# Mutating a nanobody against a bacterial IrrE N-terminal-like domain-containing protein

The target, possibly a single domain of this protein: MNELKTKDALSSNQQIDEQKINEIVRKLERINLKFDNRIKGYGFSDPEEREIILNLKRHKGDINELLNTFWHEALHIIGYDEDETIKIASQIEKIPYARELAMKMIIKALIKKLSPGSEVYKLKNSNS

The starting nanobody, numbered sequentially rather than by an antibody scheme: EVQLVESGGGLVQAGGSLRLSCVASGISKNSIYMAWYRQPPGNERDWVATIVLEELKYADSVKGRFTVSRDNAKNTLYLQMNSLEPEDTATYYCWDTVFEIWGQGTLVTVSS

The two are predicted to dock like this:
Amino acid sequence: MNELKTKDALSSNQQIDEQKINEIVRKLERINLKFDNRIKGYGFSDPEEREIILNLKRHKGDINELLNTFWHEALHIIGYDEDETIKIASQIEKIPYARELAMKMIIKALIKKLSPGSEVYKLKNSNS
Amino acid sequence: EVQLVESGGGLVQAGGSLRLSCVASGISKNSIYMAWYRQPPGNERDWVATIVLEELKYADSVKGRFTVSRDNAKNTLYLQMNSLEPEDTATYYCWDTVFEIWGQGTLVTVSS
């Protein structure tokens, strides 16, 4: 029954508590969270590369929409199907604990993007 | 359309203080991913400070002298600059990470 450990990922139900949220976040520890305003959608996920890309501009600074997109893509990364993802993401986005955890991951990725040596540091003051 | 407008620059004696403002317009009040940069005359634009939500990070050269704050009701980012040195002379720009836009800048000149 060791091969059935994925059943834990399939045990999504109506009740989303902090333990379930922590379980989901633990499965996301090795993801690559990136930001690219050039993707066509609000977000993109690649489970094989464990990559989530968010389009900050398309959300127009609406943090609630950004968090919903993050959870939607995150749930796909860890293997929830589309029906489960829609249901769970709409519940999770409203939970203060989940919002705080997602914000910490987003903040960490943004600070890394903005650190010394980022592309912004390399730009000349010519036209950008 | 989103626009950033810096203000508050001017001429100040070394050791003095200035407060810069960056007013954002056309933006929701969730403009919480912003930064200050500066461009000394004849040099490249250098990072000064970043605010992401409530997390702040400063360049070593300004740490302890400069403070970033935000007034969400006014959609305004501030840079309080204390103990100014001639090396702080630059055009100061704010940057919005979400929309990837610069303001037009405000000039700070620190005289000896």

Every structure and binding effect you will meet here was computed, not measured.

## Mutant 1: Glu100Gly

We begin in the binder's CDR3, where Glu100 packed against the target's Asn37 and hydrogen-bonded to it. With Glu100Gly in place, the binder was predicted to badly underperform the baseline, our best design so far. No reliable pose emerged. Glycine offers no side chain to Asn37, and it may also have loosened the loop.

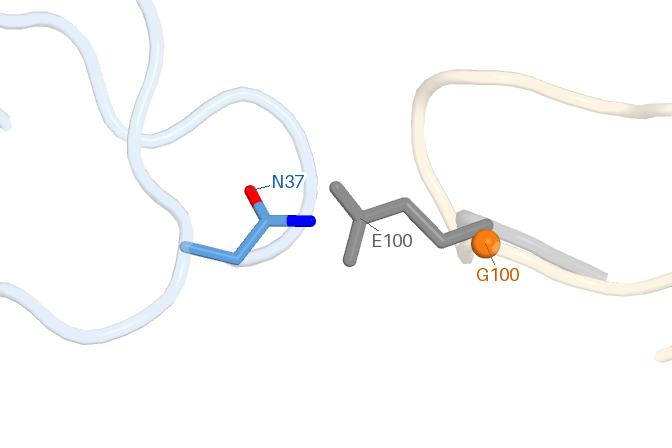
Glu100Gly beside the target's Asn37, with the old side chain gray, the new one orange and target residues blue. These views use one predicted model apiece and draw its polar contacts as dashes; the text counts only contacts that most of the models share.

## Mutant 2: Phe99Leu

Next door, Phe99 lay against the target's Lys60. If tested, Phe99Leu was expected to come out far behind the baseline. Again the placement was uncertain. A flat ring can cradle a lysine's long side chain, which leucine probably did less well.

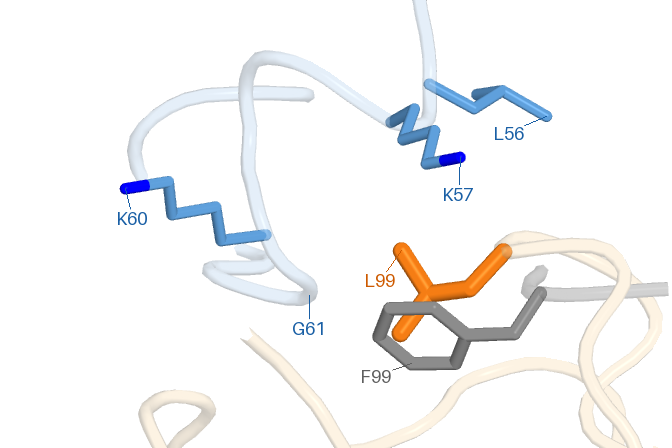
Phe99Leu with the target's Leu56, Lys57, Lys60 and Gly61.

## Mutant 3: Ser28Glu

Over in CDR1, Ser28 had no lasting contact with the target. Ser28Glu left the nanobody a weaker binder in the prediction. The pose shifted, and the glutamate only grazed the target's Lys60. You might expect opposite charges to help, and the contacts did not explain the loss.

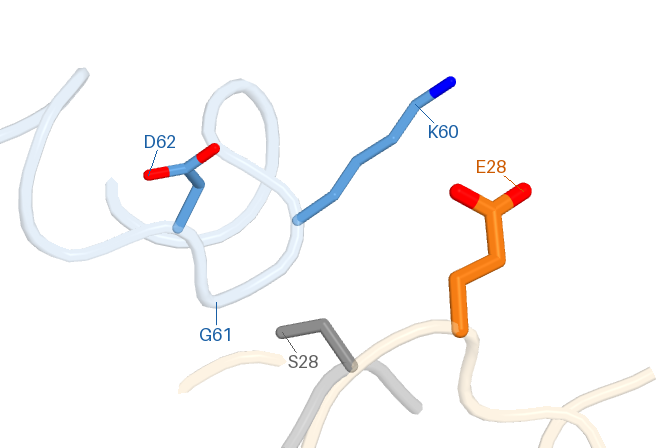
Ser28Glu with the target's Lys60, Gly61 and Asp62.

## Mutant 4: Thr97Asn

Back in CDR3, Thr97 brushed the target's Leu56, Leu110 and Leu114. When it came to Thr97Asn, predicted binding suffered. The binder moved, and the asparagine found no regular partner. Its polar amide was presumably a poor match for those leucines.

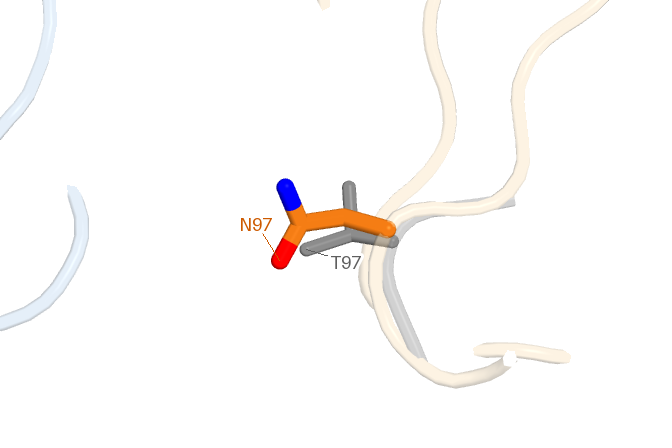
Thr97Asn, with no target residue near enough to be drawn.

## Mutant 5: Thr97Ser

What about serine at that same spot beside the leucines? With Thr97Ser, the binder was computed to underperform the baseline. Its pose could not be trusted. Serine keeps threonine's hydroxyl but lacks its methyl, so that small nonpolar group may have mattered.

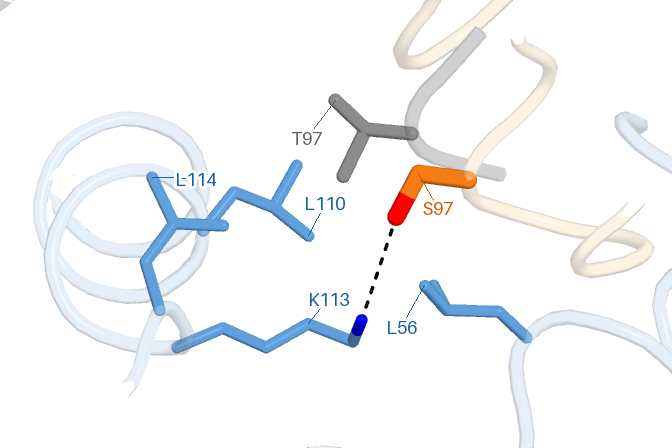
Thr97Ser with the target's Leu56, Leu110, Lys113 and Leu114.

## Mutant 6: Tyr33Val

In CDR1, Tyr33 rested on Leu110 in a target helix. Put to the test, Tyr33Val was expected to come out ahead of the baseline. The pose shifted, and valine reached both Leu110 and Leu114, one helical turn apart. A compact hydrophobic side chain probably let the helix settle more snugly. This became our baseline.

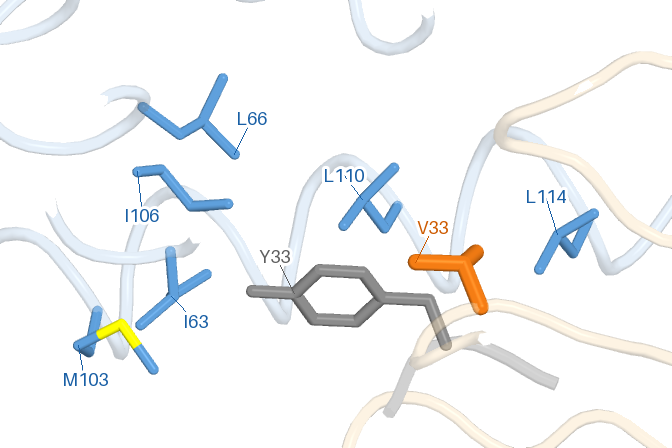
Tyr33Val with the target's Ile63, Leu66, Met103, Ile106, Leu110 and Leu114.

## Mutant 7: Ile32Thr, Thr50Phe and Glu100Ser

Ile32 in CDR1 skimmed the target's Gly61 and Ile63. Thr50 in CDR2 packed against Leu114 and hydrogen-bonded to its backbone, while Glu100 leaned on Asn37. Together, the three mutations left a much weaker predicted binder, with no dependable pose. Phenylalanine cannot make threonine's hydrogen bond and may have crowded the helix, but we cannot single out one cause.

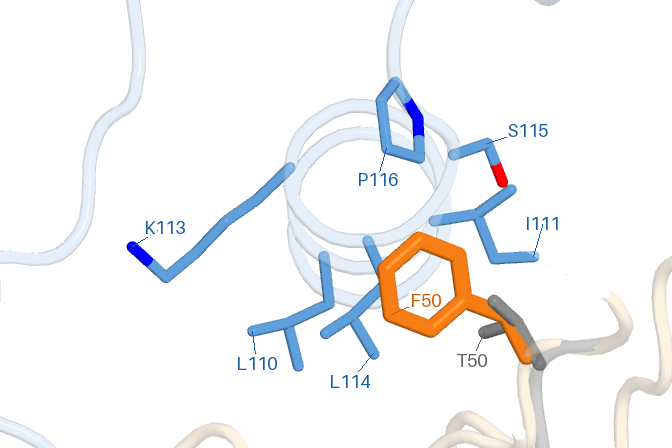
Thr50Phe with the target's Leu110, Ile111 and Lys113 through Pro116.

## Mutant 8: Leu53Val

Leu53 in CDR2 sat against the target's Met103 and Ile107. As for Leu53Val, modelled binding declined. Valine kept both partners, but the pose shifted and the binder's Glu100 lost its packing with Asn37. The cost may have come from that repositioning, since the local contacts did not explain it.

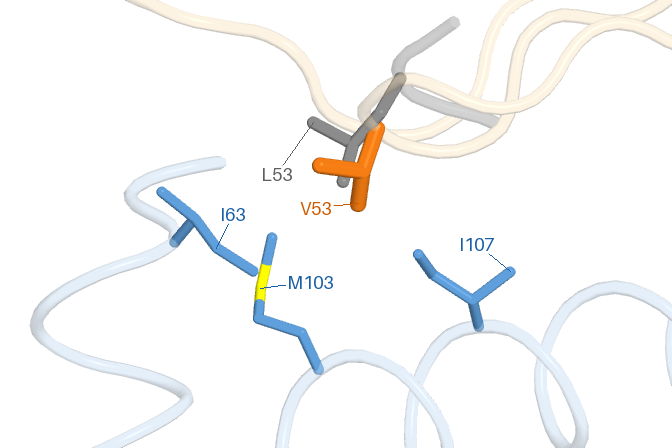
Leu53Val with the target's Ile63, Met103 and Ile107.

## Mutant 9: Val52Trp

Its neighbor Val52 nestled among the target's Ile107, Leu110 and Ile111. With Val52Trp in place, the binder was predicted to fall far short of the baseline. No convincing pose was found. Tryptophan is hydrophobic too, but it was probably too bulky for a spot that valine already filled.

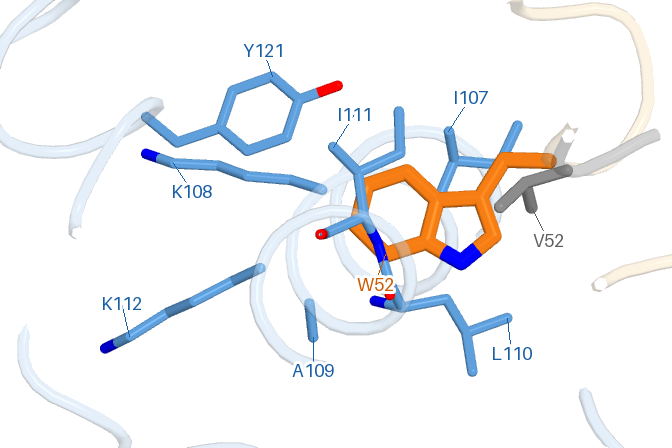
Val52Trp with the target's Ile107 through Lys112, and Tyr121.

## Mutant 10: Leu53Asn, Lys57Arg and Phe99Tyr

Leu53 contacted the target's Met103 and Ile107, and the binder's own Lys57, also in CDR2, contacted Ile111. Phe99 by now lay against the target's Lys57. If tested, this trio was expected to finish ahead of the baseline.

In a shifted pose, Asn53 only brushed its two partners, while Arg57 and Tyr99 kept theirs. Arginine preserves a long side chain and tyrosine a ring, which may explain why both fitted. The contacts did not account for the gain, and no one mutation can claim it. All three went into the baseline.

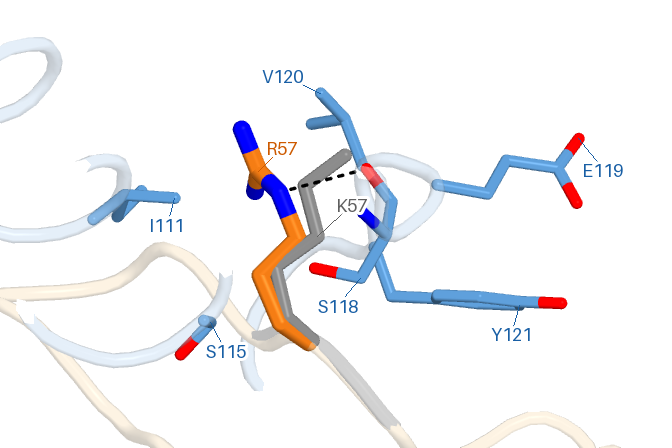
Lys57Arg on the binder, with the target's Ile111, Ser115 and Ser118 through Tyr121.

## Mutant 11: Ser31Leu

Returning to CDR1, we had Ser31, which made no consistent contact with the target. Ser31Leu left the nanobody a stronger predicted binder. Leucine packed against the target's Gly61 and Ile63, and its backbone hydrogen-bonded to that of Gly61.

Now notice the binder's neighboring residues. Lys29 gained packing with Gly61, and Asn30 gained hydrogen bonds to the backbones of Gly61 and Ile63. One hydrophobic anchor seemed to have drawn this whole stretch onto the target's loop. We carried it forward.

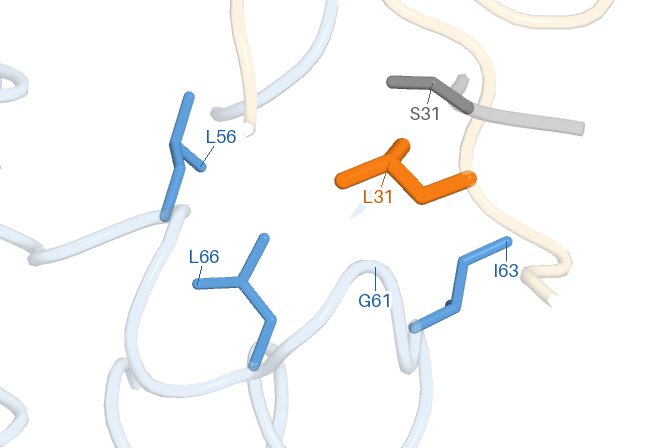
Ser31Leu with the target's Leu56, Gly61, Ile63 and Leu66.

## Mutant 12: Asn30Asp

Besides making those two hydrogen bonds, Asn30 packed against the target's Ile63. With Asn30Asp, predicted binding was essentially unaffected. Aspartate kept the packing but lost both bonds and sat near the like-charged Asp62 of the target, while the binder's Tyr99 let go of Lys60. That sounds costly, and the contacts did not explain the tie. The baseline kept asparagine.

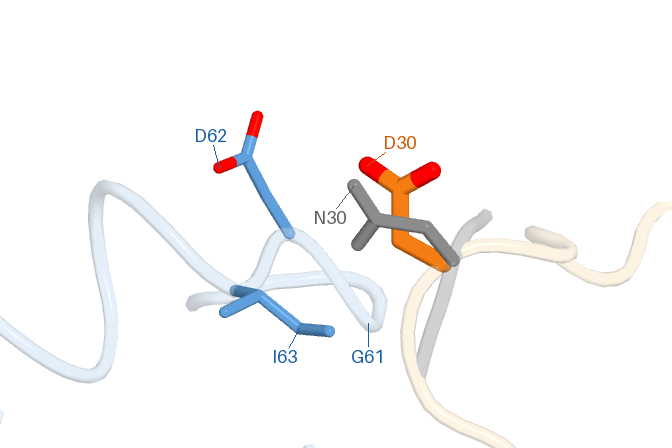
Asn30Asp with the target's Gly61, Asp62 and Ile63.

## Mutant 13: Lys29Ser, Leu31Ile and Val98Lys

Lys29 touched the target's Gly61, and Leu31 held Gly61 and Ile63. In CDR3, Val98 packed against the target's Leu56 and used its backbone to hydrogen-bond with Asn37 and Lys57. With all three mutations, the binder was computed to trail the baseline by a wide margin.

Ser29 added a hydrogen bond to Gly61, but Ile31 kept only Ile63. Lys98 retained its backbone bonds while trading Leu56 for Gly61. New binder contacts with the target's Leu114 and Lys122 did not compensate. Disturbing two hydrophobic anchors was a plausible cause, though neither change was isolated.

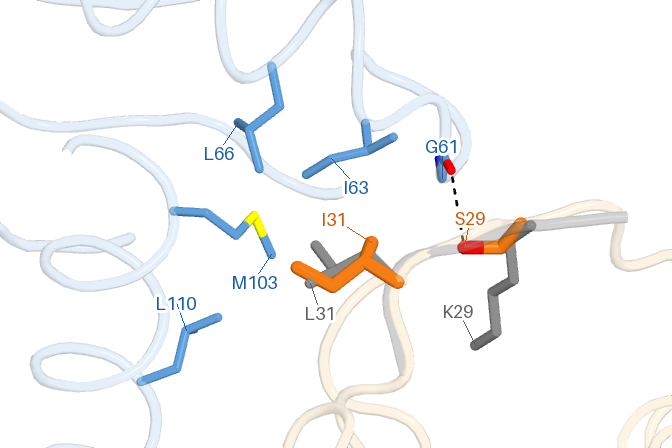
Leu31Ile and Lys29Ser with the target's Gly61, Ile63, Leu66, Met103 and Leu110.

## Mutant 14: Tyr99Ile

Tyr99 lay against two target lysines, Lys57 and Lys60. In a test, Tyr99Ile was expected to land far behind the baseline. Isoleucine made only glancing contact with Lys57, although the binder's Glu100 regained its hydrogen bond to Asn37. Taken with the earlier leucine, this suggested that the lysines favored an aromatic ring.

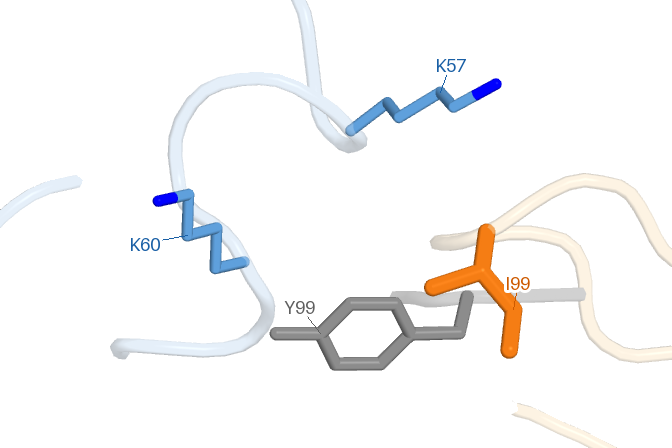
Tyr99Ile with the target's Lys57 and Lys60.

## Mutant 15: Val33Glu

Val33, you will recall, bridged the target's Leu110 and Leu114. Val33Glu left a far weaker binder in the model. The pose shifted and glutamate kept only Leu110, though the binder's Glu55 picked up Ile111. Placing a charge against these leucines probably cost it water without offering a polar partner.

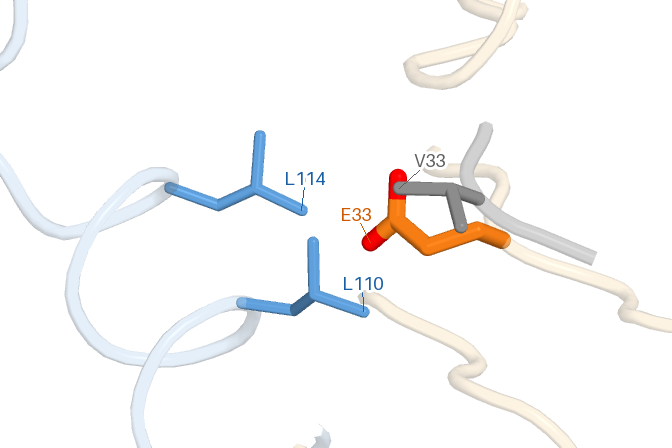
Val33Glu with the target's Leu110 and Leu114.

## Mutant 16: Asn30Trp, Leu31Ser and Thr97Ala

Asn30 and Leu31 gripped the target's Gly61 and Ile63, while Thr97 packed against Leu114. With this combination, predicted binding suffered badly.

In a shifted pose, Trp30 grazed Lys60 and Gly61, Ser31 had no stable partner, and Ala97 skimmed Asn37, Leu56 and Leu114. The binder's Lys29 also lost Gly61, and its framework Trp47 lost Ser115. Undoing the helpful Ser31Leu probably contributed, though the other two mutations may have shared the blame.

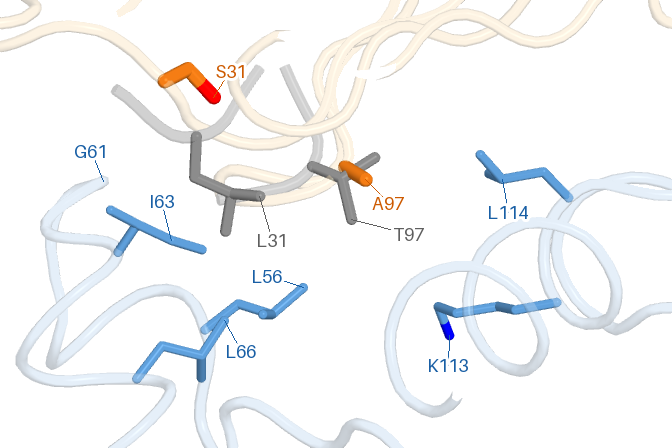
Thr97Ala and Leu31Ser with the target's Leu56, Gly61, Ile63, Leu66, Lys113 and Leu114.

## Mutant 17: Lys29His, Asn30Tyr and Val98Trp

Lys29 and Asn30 lined the target's loop at Gly61, and Val98 had its Leu56 packing and two backbone hydrogen bonds. With these mutations in place, the binder was predicted to underperform the baseline.

His29 lost regular contact, and Tyr30 kept only its packing with Ile63. Trp98 spread across Leu56, His59, Gly61 and Leu66 but gave up both bonds. Elsewhere, the binder's Leu31 exchanged Gly61 for Met103 and Tyr99 lost the target's Lys57, while Thr50 and Asn53 gained contacts. Added packing apparently could not repay the disruption along the loop, though we cannot divide the cost among the three.

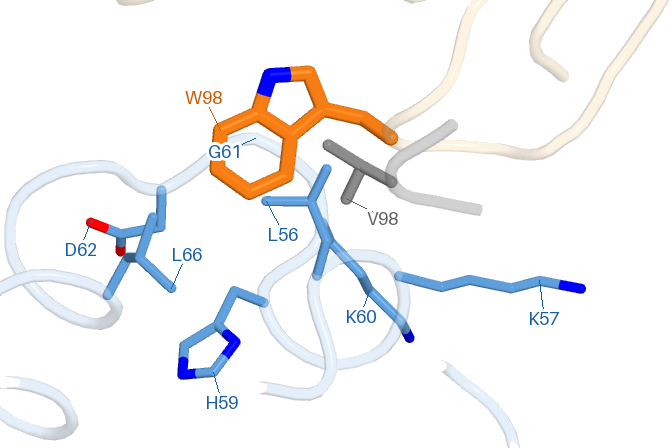
Val98Trp with the target's Leu56, Lys57, His59 through Asp62, and Leu66.

## What the predictions favored

The best design was mutant 11, which carried Ser31Leu, Tyr33Val, Leu53Asn, Lys57Arg and Phe99Tyr. It was predicted to bind far better than the start, with a confidently modelled interface.

Here is its sequence: EVQLVESGGGLVQAGGSLRLSCVASGISKNLIVMAWYRQPPGNERDWVATIVNEELRYADSVKGRFTVSRDNAKNTLYLQMNSLEPEDTATYYCWDTVYEIWGQGTLVTVSS

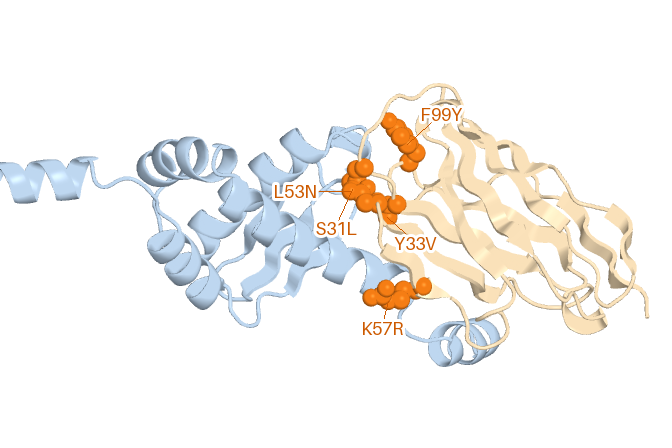
The final complex, with the target pale blue, the binder pale orange and side chains that differ from the start as orange spheres.

So what did this target want? Along its helix from Ile107 to Leu114, the predictions favored compact side chains with nonpolar surface: the binder's Val33 and Val52, plus Thr97, whose methyl seemed to count. Thr50, Glu55 and Arg57 added packing there, though none was varied alone.

At the target's Gly61 and Ile63, they favored leucine at binder position 31, supported by backbone hydrogen bonds, with either asparagine or aspartate at 30. In CDR3, the favored design set Val98 against Leu56, an aromatic ring at 99 against the target's Lys57 and Lys60, and Glu100 against Asn37.

And what should you avoid? The predictions went against great bulk at 52, a large ring or negative charge at 33, and aliphatic replacements at 99. They also disfavored glutamate at 28, valine at 53, serine or asparagine at 97, and glycine at 100. Above all, they favored side chains that fitted their own patch while leaving the neighboring contacts intact.